# Reading a Nanobody Interface, One Change at a Time

Target, the N-terminal domain of a carbamoyl-phosphate synthase small subunit from Actinomycetaceae: MSIAVLVTSDGHVFSGRAFGAIGEVVAPAVIDASVADYPRVLASADNGGKIVLFASPHIGNVGIPAPFEPKAVGVVVREVSKVASNWQSKAELEPSLRAAGVVGIEGIDTRALVKLLVKSPDLRVGIFSGTVIDSHDLEEGARIPRDLVNCLQSRVKGAN
Binder, the starting nanobody (VHH): EVKLVESGGGLVQPGGSLRLSCAASGSISSFYMIGWYRQTPGKQRDLVADIDSDGSIDYGDSVKGRFTISRDNTKNTVYLQMNSLKPEDTAVYYCYGLDVTSKVYWGQGTQVTVSS

A model of the two together, with the target as the first chain:
């Protein structure tokens, strides 16, 4: 299981599990509050170059279209319930996102992140997983060291 | 398009109570999240309270235990009961909502003044 970290440009930090592709992405975030078709939302031109935050407690329960060409560069999903339909939908979506290179994170407090974005819609967000995180030997649920947070925040603020 | 209209603000003495209402022009059952922020001059808006579509409620730390949010879907109205009011609660109170299509709505605001 891989740890991922989400950092906002104003310094808020969320720790979770990598979802989809392993990597690093910095982009504007947009909220999707629907209980709908996650692949369609990720493939929408309106979400091009953005990180999509899915606020619903359930991952959408639809199949992957062919062809699937996500325009979003990143994805945030709420912590997944153990309901069988949600598990099946996650199992179909994640490999497609990994193949498409969409960097993601799951298992964070998406309600808190939604509130930040409502208050500050221009907030930039970075999702970080892989070597930059793994080199710190973090455990799930552990506090993220302040110097790492400062480093990641600086990268989020400096990215264009 | 949904409009949010606040009412119930006013002048009240410390220790007093007020009840704010936020009337929506459409169904509030379509909102993922609806609630209240407040703003004092020169500062950013702060969360007061909100309630999401599954009934989960969050309160700002400074109002926890004194304020209660509730909703009435048949009247398309969200209420904020404000008890044990303090001068620090003086602000413009804004109703806000995030609907299922990801649109954010803000009301025009209602002034609450707590003064001895």
């Amino acid at each position: 299981m891989s740890i991922a970290v989400l950092v906002t440009s104003d310094g808020h930090v969320f720790s979770g599990r990598a979802f989809g592709a392993i990597g690093e992405v910095v982009a504007p975030a947009v909220i999707d509050a629907s209980v709908a078709d996650y692949p369609r939302v990720l493939a929408s031109a309106d979400n091009g170059g953005k990180i999509v935050l899915f606020a619903s407690p359930h991952i959408g329960n639809v199949g992957i279209p062919a062809p699937f060409e996500p325009k979003a560069v990143g994805v945030v999903v709420r912590e997944v319930s153990k309901v069988a339909s949600n598990w099946q939908s996650k199992a179909e979506l994640e490999p497609s996102l990994r193949a498409a290179g969409v960097v993601g994170i799951e298992g964070i407090d998406t309600r808190a992140l939604v509130k930040l974005l409502v208050k500050s819609p221009d907030l930039r967000v970075g999702i970080f997983s892989g070597t930059v995180i793994d080199s710190h030997d973090l455990e799930e649920g552990a506090r993220i060291p302040r110097d790492l947070v400062n480093c990641l925040q600086s990268r989020v603020k400096g990215a264009n | 398009e949904v409009k949010l209209v606040e009412s119930g603000g006013g002048l009240v003495q410390p220790g007093g109570s007020l009840r704010l209402s936020c009337a929506a022009s459409g169904s509030i059952s379509s909102f993922y999240m609806i609630g209240w922020y407040r703003q004092t001059p020169g500062k950013q808006r702060d969360l007061v309270a909100d309630i999401d579509s599954d009934g989960s409620i969050d309160y700002g730390d400074s109002v926890k235990g004194r304020f209660t949010i509730s909703r009435d879907n048949t009247k398309n109205t969200v209420y904020l009961q404000m008890n044990s009011l303090k001068p620090e609660d003086t602000a413009v109170y804004y109703c806000y909502g995030l609907d299922v299509t990801s649109k954010v709505y803000w009301g025009q605001g209602t002034q609450v003044t707590v003064s001895s």

Carbamoyl-phosphate synthase makes carbamoyl phosphate, a precursor of arginine and pyrimidines. Structures and binding outcomes here are all computed; none comes from an experiment. Residue numbers run sequentially along each chain, so they are not a standard antibody numbering.

The target site has two characters. One side is helical and basic, with Arg111, Lys115 and Lys119 around the greasy Val118. The other is small and mostly uncharged: Ile31, Ala33, Ser34 and Ala55. In the starting model, the binder sets three CDR2 acids, Asp50, Asp52 and Asp58, against the basic side. Its CDR1 Tyr32 and CDR3 Leu98, Val100 and Ser102 cover the small side, while Tyr96, Val104 and Trp106 pack against Val118.

Each trial alters the baseline, the best design so far.

## Aspartate 52 to glutamate, leucine 98 to arginine

Binder Asp52, in CDR2, forms a salt bridge with target Arg111. Leu98, in CDR3, packs against target Ile31 and Ala33. Which direction does predicted binding move with both changes?

Result: Sharply downward, by prediction. The baseline stands. The model cannot place either new side chain reliably. Glutamate keeps the negative charge, so the charged arginine in a greasy spot is the likelier problem, though the pair was not separated.

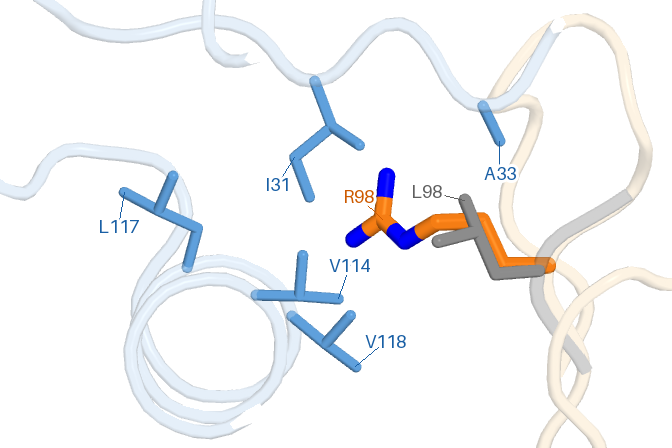
Leucine 98 to arginine, laid onto the earlier design's pose, with target Ile31, Ala33 and Val118 nearby; the old side chain is gray, the new one orange and the target's residues blue. Throughout, dashed lines are the polar contacts of just the one model drawn; some don't hold up in repeat predictions, and the text doesn't count them.

## Valine 100 to methionine

Val100, in CDR3, pairs backbone to backbone with target Ser34 through a hydrogen bond. How does this change alter the predicted interaction?

Result: It leaves the predicted interaction about the same, and the baseline stays. Met100 makes only slight contact with Ala33 and Ser34, the hydrogen bond is gone, and binder Trp106 no longer packs on Val118. These losses do not explain a level result.

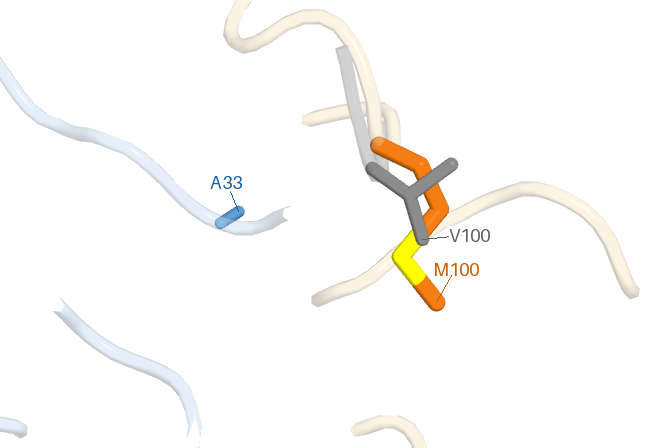
Valine 100 to methionine, beside target Ala33.

## Tyrosine 32 to tryptophan, aspartate 52 to asparagine

Tyr32, in CDR1, packs on target Ala33 and Ala55, and its side chain hydrogen-bonds to the backbone of Ala55. Asp52 holds its salt bridge with Arg111. What is the expected effect of the two changes on complex formation?

Result: Complex formation is predicted to be essentially unaffected, so neither change is kept. Trp32 packs on Ala33 and Ser56 and hydrogen-bonds to the backbone of Ala33. Asn52 still packs on Arg111 but, being neutral, gives up the salt bridge. Binder Ser56 gains a hydrogen bond to Arg111 and Met33 packs on Val114, while Leu98 loses Ile31. Gains and losses may roughly cancel.

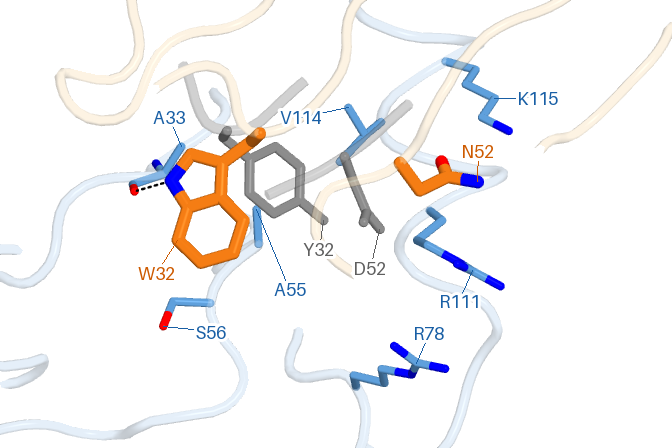
Tyrosine 32 to tryptophan and aspartate 52 to asparagine, near target Ala33, Ser56 and Arg111.

## Serine 102 to glycine

Ser102, in CDR3, uses its side chain to hydrogen-bond to the backbone of target Ile31 and Ala33. Glycine has no side chain to do so. Does the variant lose affinity for the target?

Result: No, it is predicted to gain affinity, and glycine 102 joins the baseline. Gly102 itself only grazes Ile31. Its neighbor Val100 now shares backbone hydrogen bonds with both Ala33 and Ser34, and packs on both. The smaller residue may let the loop sit closer.

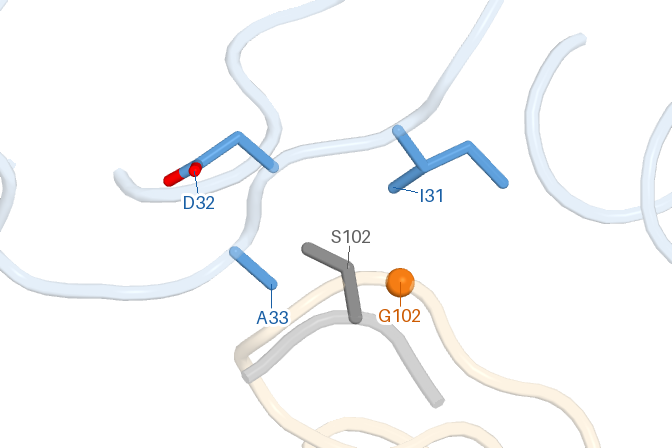
Serine 102 to glycine, beside target Ile31, Asp32 and Ala33.

## Aspartate 50 to arginine, valine 100 to isoleucine

Asp50, in CDR2, forms a salt bridge with target Lys115. Val100 has the backbone bonds and packing just described. Which way does predicted binding go when both change?

Result: Far downward in the predictions; the baseline is unchanged. Neither new residue has a dependable modelled position. Arginine would bring positive charge toward a lysine, a probable source of repulsion, but the effect of isoleucine cannot be told apart.

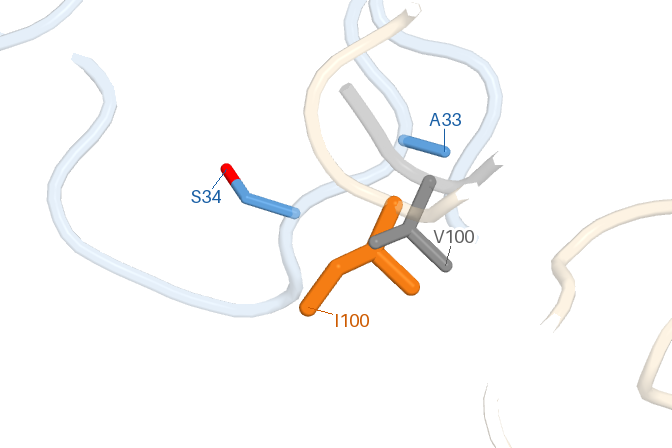
Valine 100 to isoleucine, beside target Ala33 and Ser34.

## Aspartate 52 to serine, aspartate 58 to arginine

Both residues sit in CDR2. Asp52 forms a salt bridge with target Arg111; Asp58 bridges Arg111 and Lys115 and packs on the lysine. How do the changes alter the predicted interaction?

Result: The interaction is predicted to be greatly diminished, and both aspartates remain. The model offers no trustworthy placement for the new side chains. Together the changes remove two negative charges and add a positive one opposite a basic surface, which likely hurts.

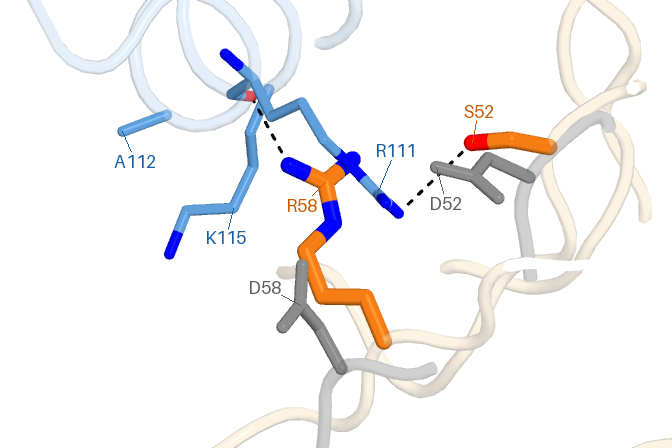
Aspartate 52 to serine and aspartate 58 to arginine, near target Arg111 and Lys115.

## Tyrosine 32 to phenylalanine, aspartate 52 to glutamate

In the current baseline Tyr32 packs on target Ala33 and Ala55, with no hydrogen bond now seen. Asp52 bridges Arg111. Is complex formation expected to be favoured or disfavoured?

Result: Complex formation is predicted to be favoured, and both changes are carried forward. Phe32 keeps the same packing without the hydroxyl. Glu52 forms salt bridges with both Arg78 and Arg111 and packs on Arg111. The longer acid's extra partner is a plausible reason, but the two changes were not tested apart.

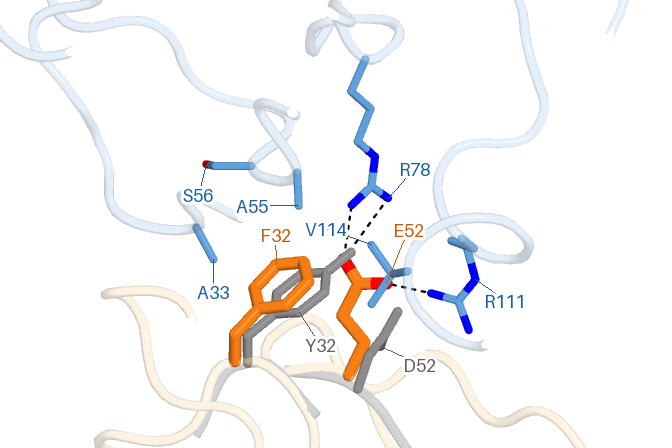
Tyrosine 32 to phenylalanine and aspartate 52 to glutamate, near target Ala33, Ala55, Arg78 and Arg111.

## Methionine 33 to glutamate, serine 56 to isoleucine

Met33, in CDR1, makes slight contact with target Val114 and Lys115. Ser56, in CDR2, just reaches Arg111. Does the double variant lose affinity?

Result: No, predicted affinity is preserved, but it does not rise either, so the baseline stays. Glu33 gains a salt bridge with Lys115, and Ile56 lightly touches Arg78 and Arg111. The contacts do not show why the new bridge brings no benefit.

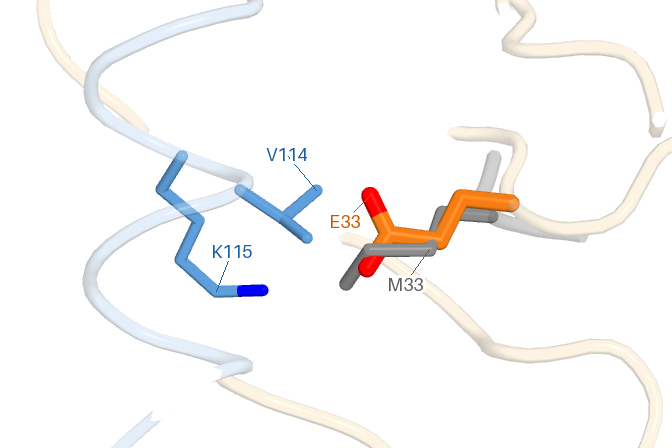
Methionine 33 to glutamate, beside target Val114 and Lys115.

## Leucine 98 to tyrosine

Leu98 packs on target Ile31 in the current baseline. This change is made alone. Which direction does predicted binding take?

Result: Steeply downward, as modelled, and leucine stays. Tyr98 has no reliable position in the model. Its larger, more polar side chain probably suits this small greasy contact poorly.

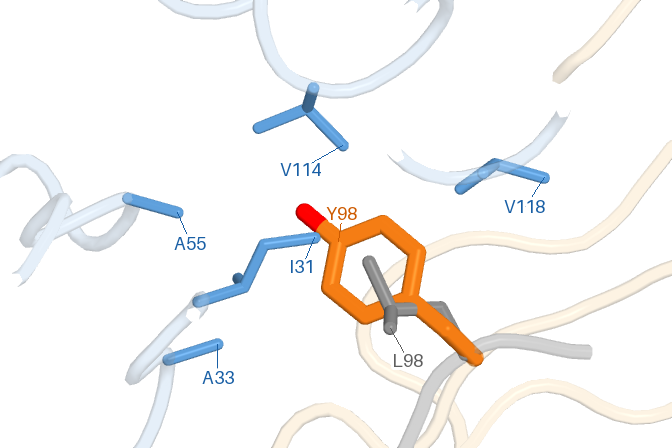
Leucine 98 to tyrosine, near target Ile31, Ala33 and Val118.

## Phenylalanine 32 to methionine, glutamate 52 to tyrosine

Phe32 packs on target Ala33 and Ala55. Glu52 bridges Arg78 and Arg111. How do these changes alter the predicted interaction?

Result: It is predicted to be strongly diminished; the baseline holds. Met32 keeps both alanine contacts. Tyr52 packs on Arg111 and hydrogen-bonds to Lys115, but both salt bridges disappear. Binder Tyr37 also loses its packing on Val118 and its hydrogen bond to the backbone of Lys115. Losing the acid is a likely contributor, with methionine's share unknown.

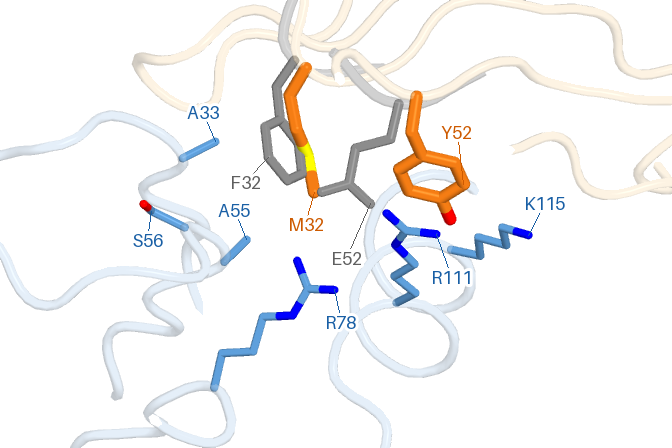
Phenylalanine 32 to methionine and glutamate 52 to tyrosine, near target Ala33, Ala55, Arg111 and Lys115.

## Threonine 101 to aspartate

Thr101, in CDR3, only brushes target Ile31. What does the change do to predicted complex formation?

Result: Complex formation is predicted to be about as favourable as before, so threonine stays. Asp101 still only brushes Ile31, while Phe32 picks up packing on Ser56. A residue with so little contact probably has little leverage.

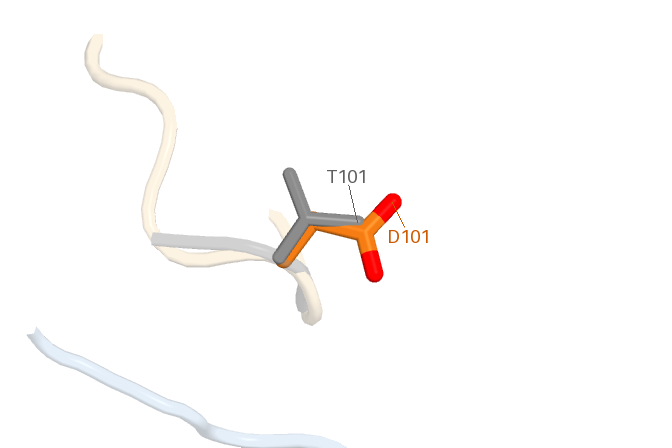
Threonine 101 to aspartate, with no target residue close enough to be drawn.

## Phenylalanine 32 to methionine, aspartate 58 to leucine

Phe32 packs on target Ala33 and Ala55; Asp58 bridges Arg111 and Lys115. Does this variant lose affinity?

Result: Yes, a large loss of affinity is predicted, and neither change is adopted. Met32 again keeps the alanine contacts. Leu58 packs on Arg111 but cannot form a salt bridge. Asp50 switches its bridge from Lys115 to Arg111, Met33 packs on Arg111 and Val114, and Tyr37 loses Lys119. The missing charge at 58 is a reasonable suspect, not an isolated cause.

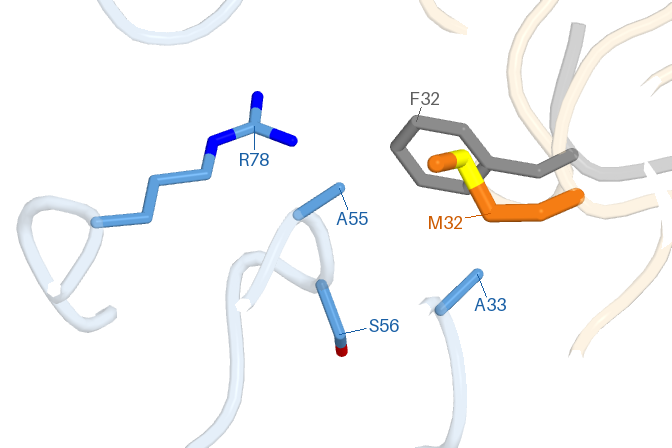
Phenylalanine 32 to methionine, near target Ala33, Ala55 and Ser56.

## Serine 30 to arginine, serine 56 to isoleucine

Ser30, in CDR1, has no steady target contact. Ser56 just reaches Arg111. Which direction does predicted binding move?

Result: Upward, according to the model, and both changes enter the baseline. Arg30 still has no steady contact, while Ile56 now packs on Arg111. That added packing may help, yet the same isoleucine came with a level result beside glutamate 33, so the credit stays open.

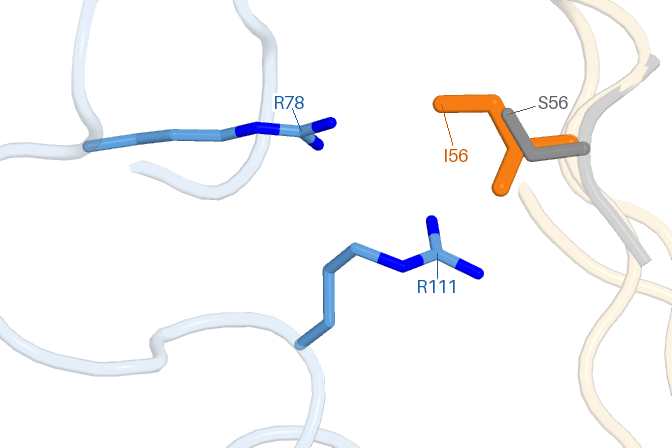
Serine 56 to isoleucine, beside target Arg78 and Arg111.

## Phenylalanine 32 to leucine, glycine 102 to aspartate

Phe32 packs on target Ala33 and Ala55, and Gly102 grazes Ile31. How is the predicted interaction altered?

Result: It is predicted to be much weaker, and the baseline stays. Leu32 packs on Ala33, Ala55 and Ser56. Asp102 hydrogen-bonds to the backbone of Ala33 but lies close to target Asp32, also negative. Val100 loses its backbone bond and packing with Ala33, and Leu98 trades Ile31 for Ala33. Repulsion between the two acids is a likely factor.

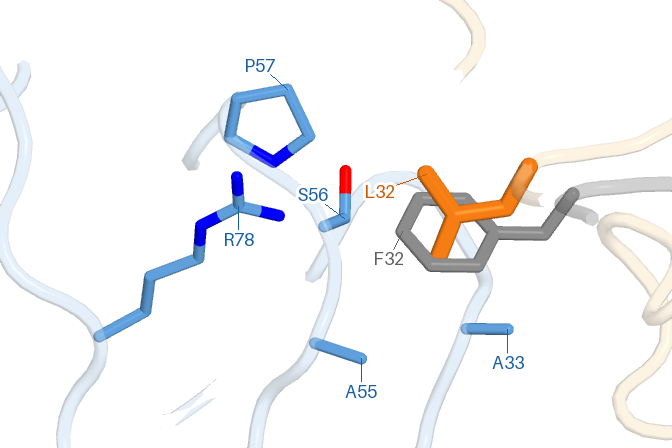
Phenylalanine 32 to leucine, near target Ala33, Ala55 and Ser56.

## Glycine 102 to tyrosine

Here position 102 changes alone, from a residue that only grazes target Ile31 to a large aromatic one. What is predicted for complex formation?

Result: Complex formation is predicted to be heavily disfavoured, so glycine remains. Tyr102 gets no dependable placement. Its bulk is the probable difficulty.

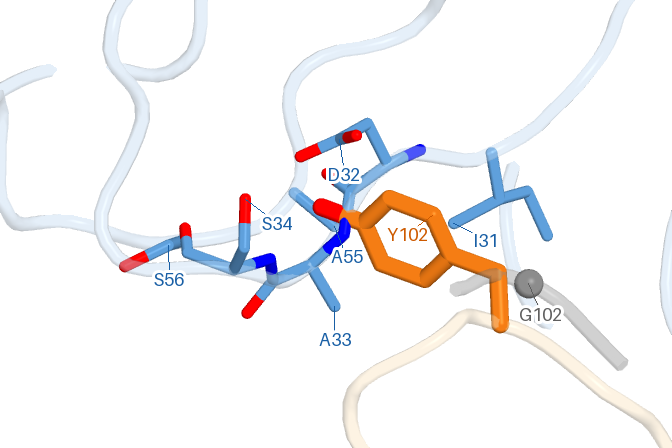
Glycine 102 to tyrosine, laid onto the earlier design's pose, near target Ile31, Asp32, Ala33 and Ser34.

## Glutamate 52 to valine, tyrosine 96 to glutamate

Glu52 bridges target Arg78 and Arg111. Tyr96, in CDR3, packs on Val118. Does the variant lose affinity?

Result: Yes, affinity is predicted to fall steeply, and the baseline is kept. The model is not confident where either new residue goes. Valine cannot pair with the arginines, and glutamate puts charge against a greasy valine; either could contribute.

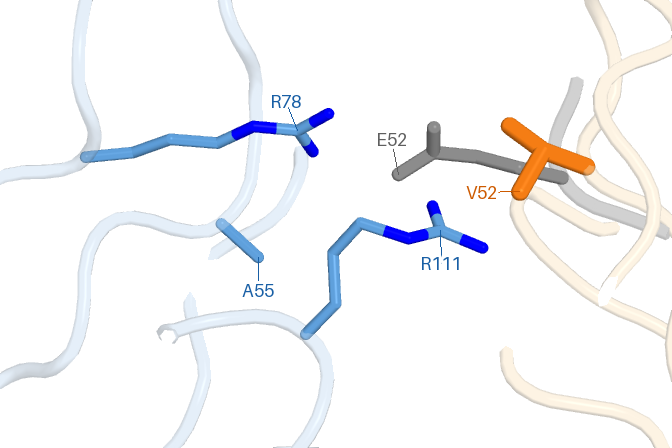
Glutamate 52 to valine, laid onto the earlier design's pose, near target Arg78 and Arg111.

## The final design

The best design carries arginine 30, phenylalanine 32, glutamate 52, isoleucine 56 and glycine 102. It is predicted to bind far better than the start, with moderate confidence in its modelled interface.

Final binder: EVKLVESGGGLVQPGGSLRLSCAASGSISRFFMIGWYRQTPGKQRDLVADIESDGIIDYGDSVKGRFTISRDNTKNTVYLQMNSLKPEDTAVYYCYGLDVTGKVYWGQGTQVTVSS

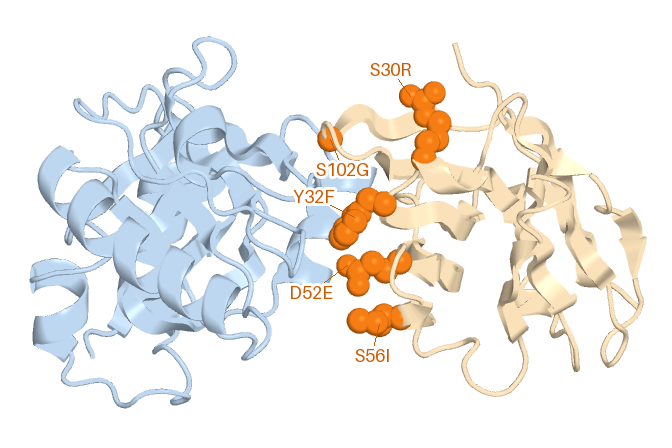
The whole final complex, target pale blue and binder pale orange, with side chains that differ from the start as orange spheres.

## What this target wants from a binder

The predictions favor negative charge in CDR2, facing Arg78, Arg111 and Lys115. Keep aspartate at 50 and 58, and glutamate at 52. Replacing these acids with arginine, leucine, serine, tyrosine or valine accompanied large predicted losses, always alongside another change. Asparagine at 52 came out level beside tryptophan 32, so that position may bend a little.

Against Ala33 and Ala55, the predictions favor an aromatic residue at 32, ideally phenylalanine. Methionine and leucine there appeared only in much weaker designs, each with a second change that could be to blame.

In CDR3, the clearest lessons come from single changes: keep leucine at 98, and keep 102 as small as glycine. Tyrosine fails in the predictions at both. Valine 100 is a sound choice for its backbone bonds, although methionine came out level. Tyrosine 96 is best left packing on Val118, while position 101 seems to matter little.

Arginine 30 and isoleucine 56 are worth keeping as a pair, since nothing shows which one helps. Above all, avoid positive charge facing the basic helix, negative charge near target Asp32, and bulk at 102.